# Designing a minibinder for an archaeal dinitrogenase iron-molybdenum cofactor biosynthesis domain-containing protein

Target sequence: MRVKIAIPVKDNEGLESVISDVFSRAKYFFIGELEKERLVESSIIENEYTSLEYGAGPLVIKMLKDKGVKVVATREIGMGASSLLKSYGIKRIQASEGTTVKELIKLIQREL

Starting binder: SVRRELLEMIARAERNPEKEPEILEEMFEYADEVLEEESGELSSSEEEILEEFREIVEEMLMLMKEEGRNSEFVKEIIRIYYRQLRALLLQ

Backbone model:
């Protein structure tokens, strides 16, 4: 069973990328596919909505839903984004500051 | 009360689709006005509720501007956000 995940990240350093403090206006998203206990595909994309003053939440979440994302790891998020993730059936995993993608993949795998 | 006034505006917006953006702007301005002019009368909890209310309403307005209010995507998000706004005001 493959599960597509997304992680908002501060930089484009692959597995060493660090989780972003923000979700909807993160500079990048790490997108990965997990199969059993391994990462089978991944990429980092630029967030085209990073500069929006308002309204980024629905647009980012639509983008992630359209990509088939089922799990996100986030720091803090607003109530609007949290509600949208829930409404779209996207599981959210709370992450700590400074956590890398590599560490978050392990956390996500435990929560599945 | 402030919460009752905002709940009435939400109901009015839902009843009046043609005026929805204008009513949402009224909600934003009212919440903004309360936060600026009546902050000393608000608890921390009330302040947080109004700040989140204002933020969500502005997201609704921007989404309508960027994507057009008639798209099925925008309509779906707006319905979800109305539920959230009511939940904020009724807690």
């Amino acid at each position: 069973m493959r599960v597509k995940i997304a992680i908002p990240v501060k930089d484009n350093e692959g597995l060493e990328s660090v989780i972003s403090d923000v979700f909807s206006r993160a500079k990048y998203f790490f997108i990965g596919e997990l199969e059993k206990e391994r990462l089978v595909e991944s990429s980092i994309i630029e967030n085209e909505y990073t500069s929006l003053e308002y309204g980024a939440g629905p647009l980012v979440i639509k983008m992630l839903k359209d990509k088939g994302v089922k799990v996100v790891a986030t720091r803090e998020i607003g109530m609007g984004a949290s509600s949208l993730l829930k409404s779209y059936g996207i599981k959210r995993i709370q992450a700590s500051e400074g956590t890398t993608v590599k560490e978050l993949i392990k956390l996500i795998q435990r929560e599945l | 009360s402030v919460r009752r006034e905002l709940l009435e505006m939400i109901a009015r917006a839902e009843r009046n689709p043609e005026k929805e953006p204008e009513i949402l702007e009224e909600m934003f301005e009212y919440a903004d006005e309360v936060l600026e002019e009546e902050s000393g009368e608000l608890s921390s909890s009330e302040e947080e509720i109004l700040e989140e209310f204002r933020e969500i309403v502005e997201e609704m307005l921007m989404l309508m501007k960027e994507e057009g209010r008639n798209s099925e995507f925008v309509k779906e998000i707006i319905r979800i956000y109305y539920r959230q706004l009511r939940a904020l005001l009724l807690q």

All structures and binding effects here are computed predictions, and none is an experimental measurement.

## The faces of binder helices 3 and 4

Q: In round 1, binder Glu59 grazes target Pro58, while binder Gln84 packs against target Met79 and Ser83 and hydrogen-bonds to the serine. What does Glu59→Asp + Gln84→Arg do?

A: The pair is predicted to be neutral, so the starting binder remains the working design. Asp59 brushes target Tyr54 and Gly55. Arg84 touches Ser83 without the hydrogen bond, suggesting that this bond is dispensable.

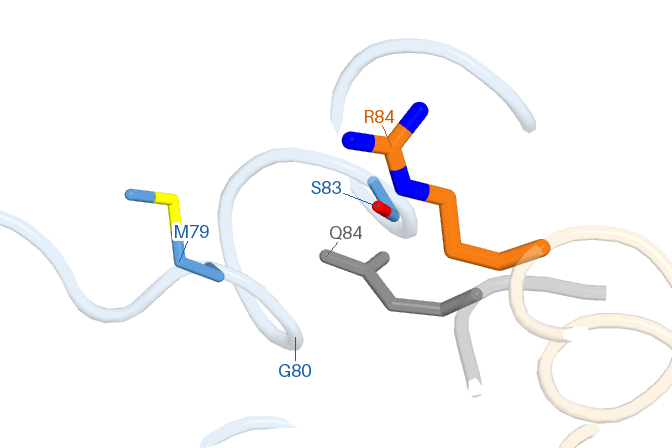
Gln84→Arg near target Met79, Gly80 and Ser83, with the old side chain gray, the new one orange and target residues blue. Throughout, dashed lines are the polar contacts of just the one model drawn; the description keeps to bonds found in a majority of the models.

Q: Binder Phe73 rests on target Pro58, Leu59 and Lys62, and binder Ile77 on target Pro58, Leu84 and Tyr88. How does round 2's Phe73→Glu + Ile77→Arg fare?

A: Predicted affinity decreases, and the pair is dropped. No reliable binding pose emerges. Charged groups probably suit this largely nonpolar patch poorly, since burying them means stripping away their water.

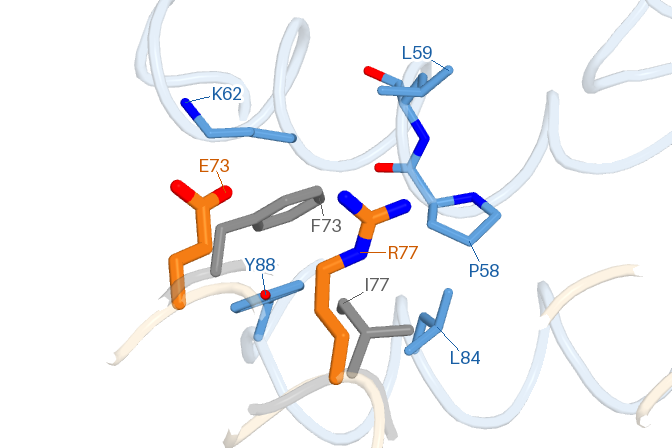
Phe73→Glu + Ile77→Arg, overlaid on the earlier pose, with target Pro58, Leu59, Lys62, Leu84 and Tyr88.

Q: Round 3 makes Glu58→Lys + Glu67→Trp. Binder Glu58 skims target Tyr54, and binder Glu67 lies against target Leu59. What follows?

A: Predicted affinity is essentially unchanged, and the working design stays. Lys58 makes no lasting contact, while Trp67 covers target Leu52 and Leu59. The added packing may count for little, or the lysine may offset it.

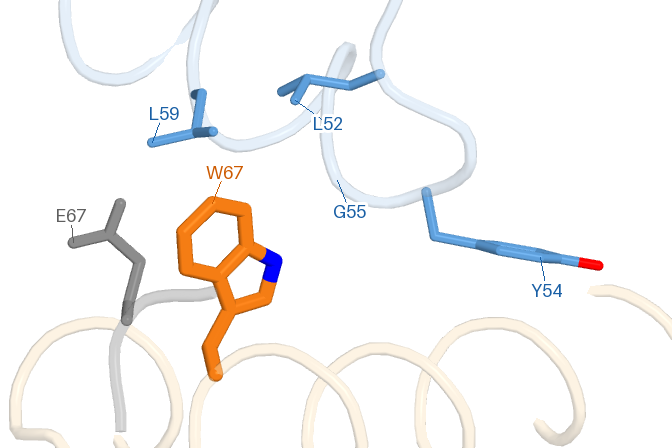
Glu67→Trp beside target Leu52, Tyr54, Gly55 and Leu59.

Q: Round 4 returns to binder Glu59, near target Pro58, and binder Gln84, on target Met79 and Ser83. What about Glu59→Phe + Gln84→Glu?

A: The combination is predicted to be deleterious and is discarded. The binder's placement becomes uncertain. A ring may crowd position 59, or a negative charge may sit badly beside Met79.

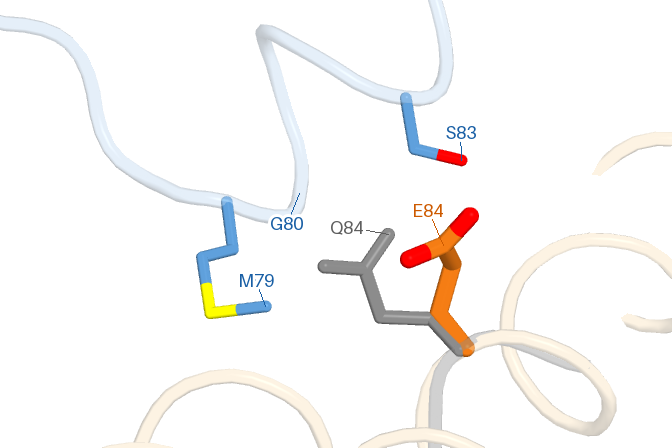
Gln84→Glu, overlaid on the earlier pose, with target Met79, Gly80 and Ser83.

## Around target Tyr54, Pro58 and Tyr88

Q: Binder Met62, Leu63 and Glu76 pack against target Tyr54, Pro58 and Tyr88, respectively. What comes of Met62→Ile + Leu63→Val + Glu76→Ser in round 5?

A: Predicted affinity falls, so none is kept. The complex cannot be modelled with confidence. All three replacements have less reach, and isoleucine and valine branch near the backbone, which tends to suit helices less well. Any of them could be responsible.

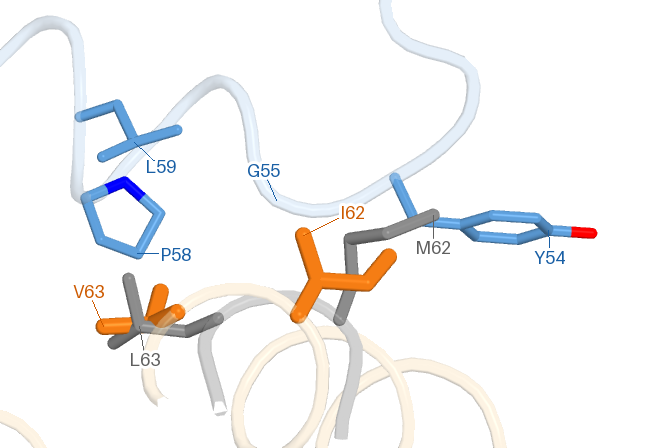
Met62→Ile + Leu63→Val with target Tyr54, Gly55, Pro58 and Leu59.

Q: Round 6 tries Glu59→His + Glu76→Ala + Tyr81→Gln. Binder Glu59 borders target Pro58, binder Glu76 meets target Tyr88, and binder Tyr81 covers target Pro58, Gly80 and Leu84. What is the effect?

A: This set is predicted to be deleterious and is left behind. It gives no dependable pose. Losing the tyrosine's broad ring is a plausible cause, though the other changes may contribute.

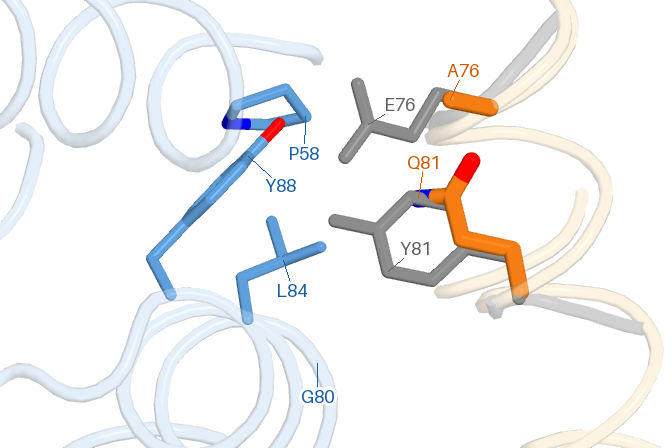
Tyr81→Gln + Glu76→Ala, overlaid on the earlier pose, with target Pro58, Gly80, Leu84 and Tyr88.

Q: With binder Met62 on target Tyr54 and binder Glu76 on target Tyr88, how does round 7's Met62→Val + Glu76→Asn compare?

A: Predicted affinity decreases, leaving the starting binder in place. The pose is again unresolved. As in round 5, both side chains are shortened, so reaching one or both tyrosines may matter.

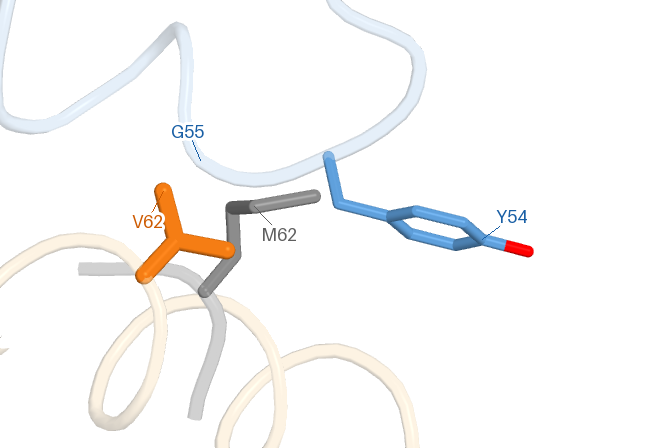
Met62→Val beside target Tyr54 and Gly55.

## Target Met79 and the wider interface

Q: Binder Ile56 has no stable target contact, and binder Gln84 touches target Met79 and hydrogen-bonds to target Ser83. What does Ile56→Met + Gln84→Ala bring in round 8?

A: Predicted affinity increases greatly, and this becomes the working design. Met56 reaches target Met79 and Gly80, Ala84 only brushes Met79 and Ser83, and binder Ile80 gains contact with Ser83. Flexible methionine may supply nonpolar packing while alanine lets the helix settle, but their shares cannot be separated.

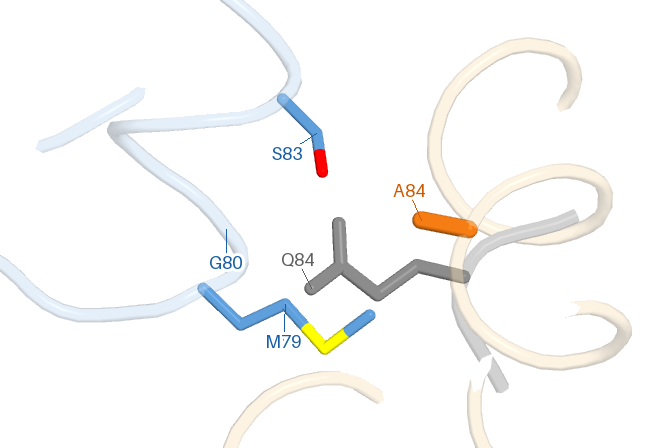
Gln84→Ala near target Met79, Gly80 and Ser83.

Q: Binder Glu52 now grazes target Met79, binder Glu58 packs against target Tyr54, and binder Glu76 hydrogen-bonds to target Tyr88. What happens with round 9's Glu52→Tyr + Glu58→Val + Glu76→Val?

A: The trio is predicted to be strongly deleterious and is rejected. Tyr52 lies on Met79 and Val58 still meets Tyr54, but Val76 hardly reaches Tyr88. The lost hydrogen bond may explain part of the drop.

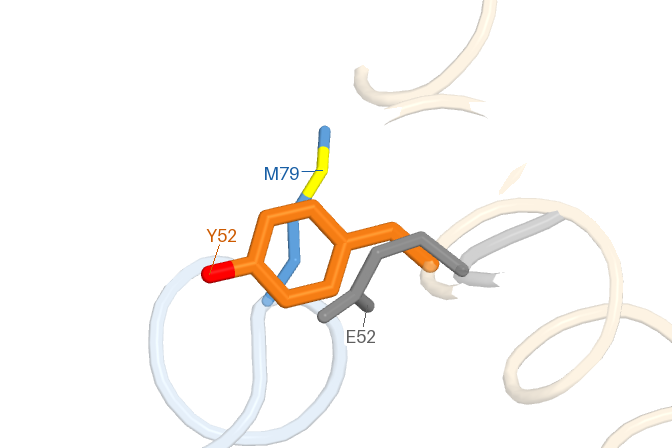
Glu52→Tyr beside target Met79.

Q: Round 10 pairs Glu59→Phe + Ile80→Asn. Binder Glu59 lightly touches target Gly55 and Pro58, and binder Ile80 sits among target Ser83, Leu84, Ser87 and Tyr88. What results?

A: Predicted affinity decreases sharply, and the working design stands. No trustworthy pose is found. Asparagine probably replaces isoleucine's nonpolar packing poorly, and Phe59 may be too bulky beside the target backbone.

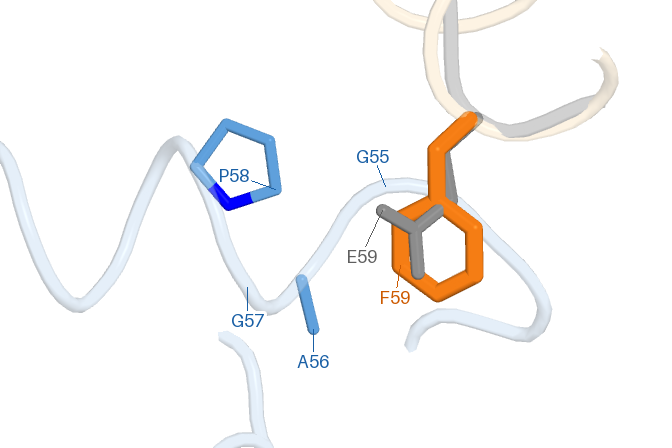
Glu59→Phe, overlaid on the earlier pose, with target Gly55, Ala56, Gly57 and Pro58.

Q: Binder Glu58 rests on target Tyr54, and binder Leu88 on target Met79. How does Glu58→Gln + Leu88→Phe do in round 11?

A: The pair is predicted to be beneficial and joins the working design. Both residues keep their partners, so contacts alone do not explain the gain. An aromatic ring may fit methionine's sulfur-containing side chain better, or an uncharged amide may better suit Tyr54.

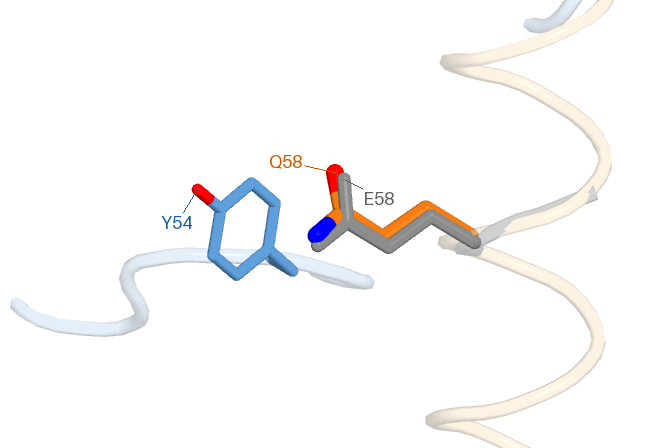
Glu58→Gln beside target Tyr54.

Q: Binder Glu52 and Phe88 both pack against target Met79, and Glu52 now hydrogen-bonds to its backbone. What does round 12's Glu52→Phe + Phe88→Met do?

A: Predicted affinity drops steeply, so neither is retained. Both replacements still touch Met79, and binder Glu59 closes on target Gly55. Phenylalanine's ring cannot replace the backbone hydrogen bond, a likely cost.

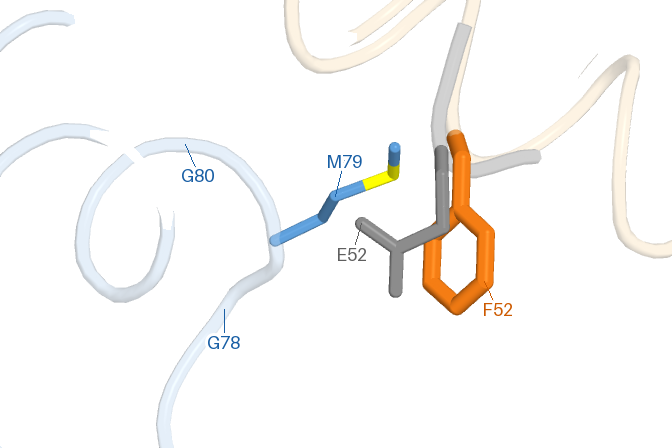
Glu52→Phe with target Gly78, Met79 and Gly80.

Q: Round 13 combines Glu76→Ile + Phe88→Met. Binder Glu76 hydrogen-bonds to target Tyr88, while binder Phe88 contacts target Met79. What is the outcome?

A: The changes are predicted to be deleterious and are set aside. Ile76 loses the hydrogen bond and most of its contact, while Met88 stays on Met79. Every variant replacing Glu76 has fared worse, suggesting that its length and polar tip help, although it is never changed alone.

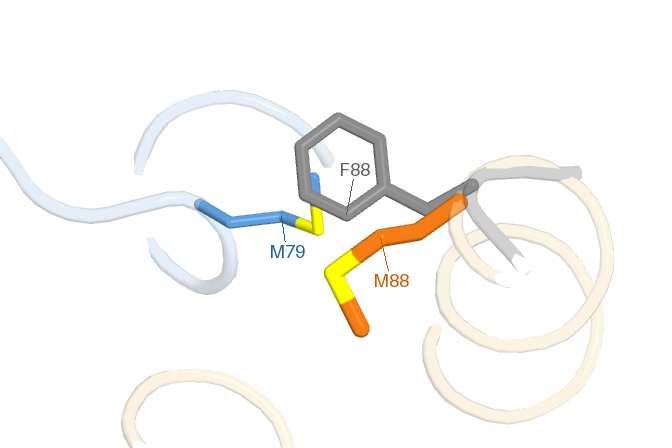
Phe88→Met beside target Met79.

## Target Pro58 and the neighboring loop

Q: Binder Ile77 packs against target Pro58 and Leu84, and binder Leu85 skims target Met79. What follows from Ile77→Pro + Leu85→Met in round 14?

A: Predicted affinity decreases, and the working design is unchanged. Pro77 keeps only Pro58, and Met85 has no persistent contact. Binder Phe73 loses Pro58, while binder Phe53 gains Met79. Proline lacks the backbone NH that a helix needs, so it may distort helix 4.

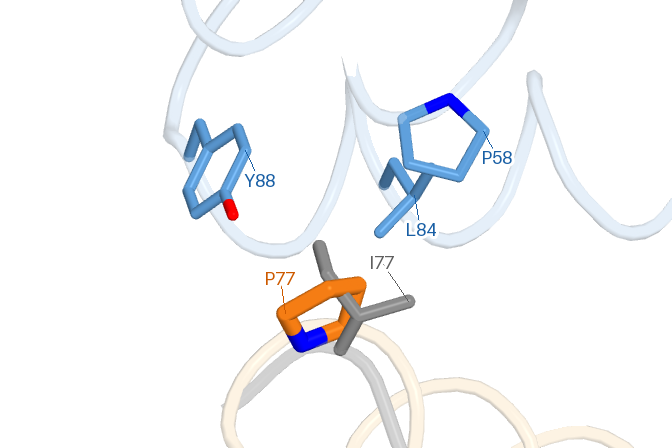
Ile77→Pro with target Pro58, Leu84 and Tyr88.

Q: Round 15 makes Val34→Ala + Glu59→Asp + Glu66→Met. Binder Val34, in helix 2, and Glu66 have no regular target contact, while binder Glu59 lies near target Gly55 and Pro58. How does it fare?

A: Predicted affinity increases, and all three enter the working design. Asp59 packs against Gly55 and Pro58 and hydrogen-bonds to the Gly55 backbone. Met66 meets target Leu52 and Leu59, and Ala34 stays clear of the target. Both new interactions may help, but Asp59 was part of a neutral pair in round 1, so its value may depend on context.

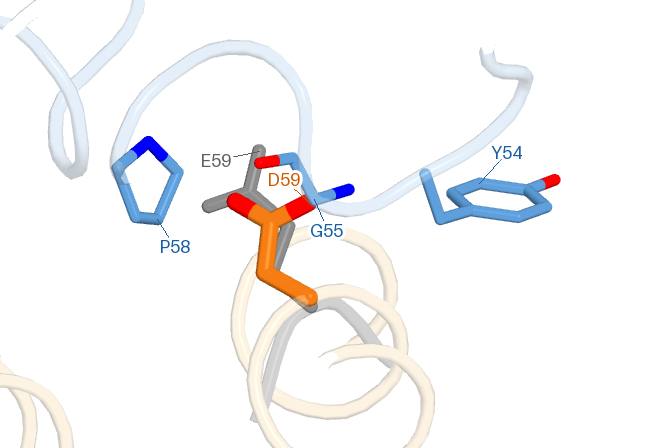
Glu59→Asp with target Tyr54, Gly55 and Pro58.

Q: Binder Gln58 now hydrogen-bonds to target Tyr54, and binder Met66 rests on target Leu52 and Leu59. What does Gln58→Tyr + Met66→Thr do in round 16?

A: This pair is predicted to be deleterious and is not adopted. Tyr58 packs against Tyr54 without the hydrogen bond, and Thr66 makes no sustained contact, probably because it is too short. Either loss could account for the decline.

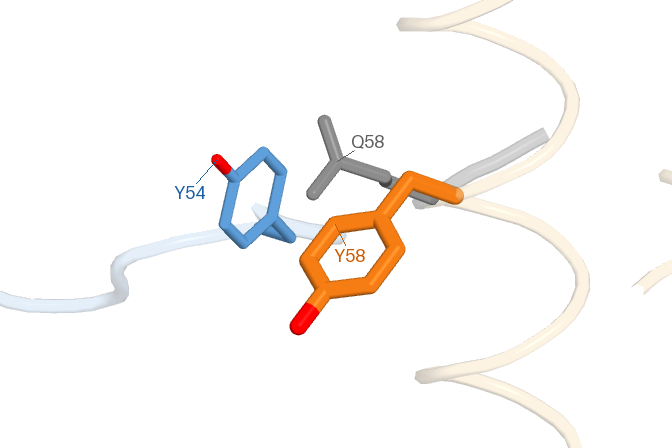
Gln58→Tyr beside target Tyr54.

## The assembled interface

The best design is the one from round 15, carrying Val34→Ala + Ile56→Met + Glu58→Gln + Glu59→Asp + Glu66→Met + Gln84→Ala + Leu88→Phe. Its predicted affinity is far higher than the starting binder's, and its interface is modelled with confidence.

Final binder: SVRRELLEMIARAERNPEKEPEILEEMFEYADEALEEESGELSSSEEEILEEFREMVQDMLMLMKMEGRNSEFVKEIIRIYYRALRAFLLQ

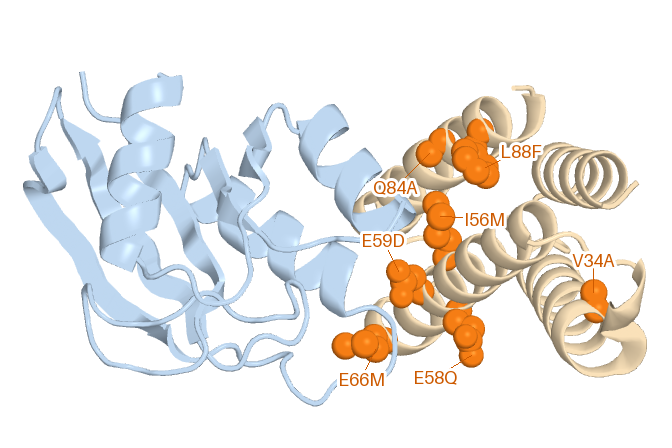
The whole final complex, with the target pale blue, the binder pale orange and side chains that differ from the start as orange spheres.

## What this target wants

The predictions favor a nonpolar core, with binder Leu63, Phe73, Ile77, Ile80 and Tyr81 spread over target Pro58, Leu59 and the helix around Leu84. Long or aromatic side chains extend it: binder Met56 and Phe88 on target Met79, binder Met62 on target Tyr54, and binder Met66 on target Leu52 and Leu59. A small alanine suffices at binder position 84.

They also favor polar side chains of the appropriate reach. Binder Glu52 and Asp59 hydrogen-bond to the target backbone at Met79 and Gly55, while binder Gln58 and Glu76 hydrogen-bond to target Tyr54 and Tyr88.

On the binder, the predictions argue against charged or small polar residues in the core, proline at 77, rings at 52 or 59, and shorter side chains at 62, 66 or 76. Because every round combines changes, each of these single-position preferences remains an inference.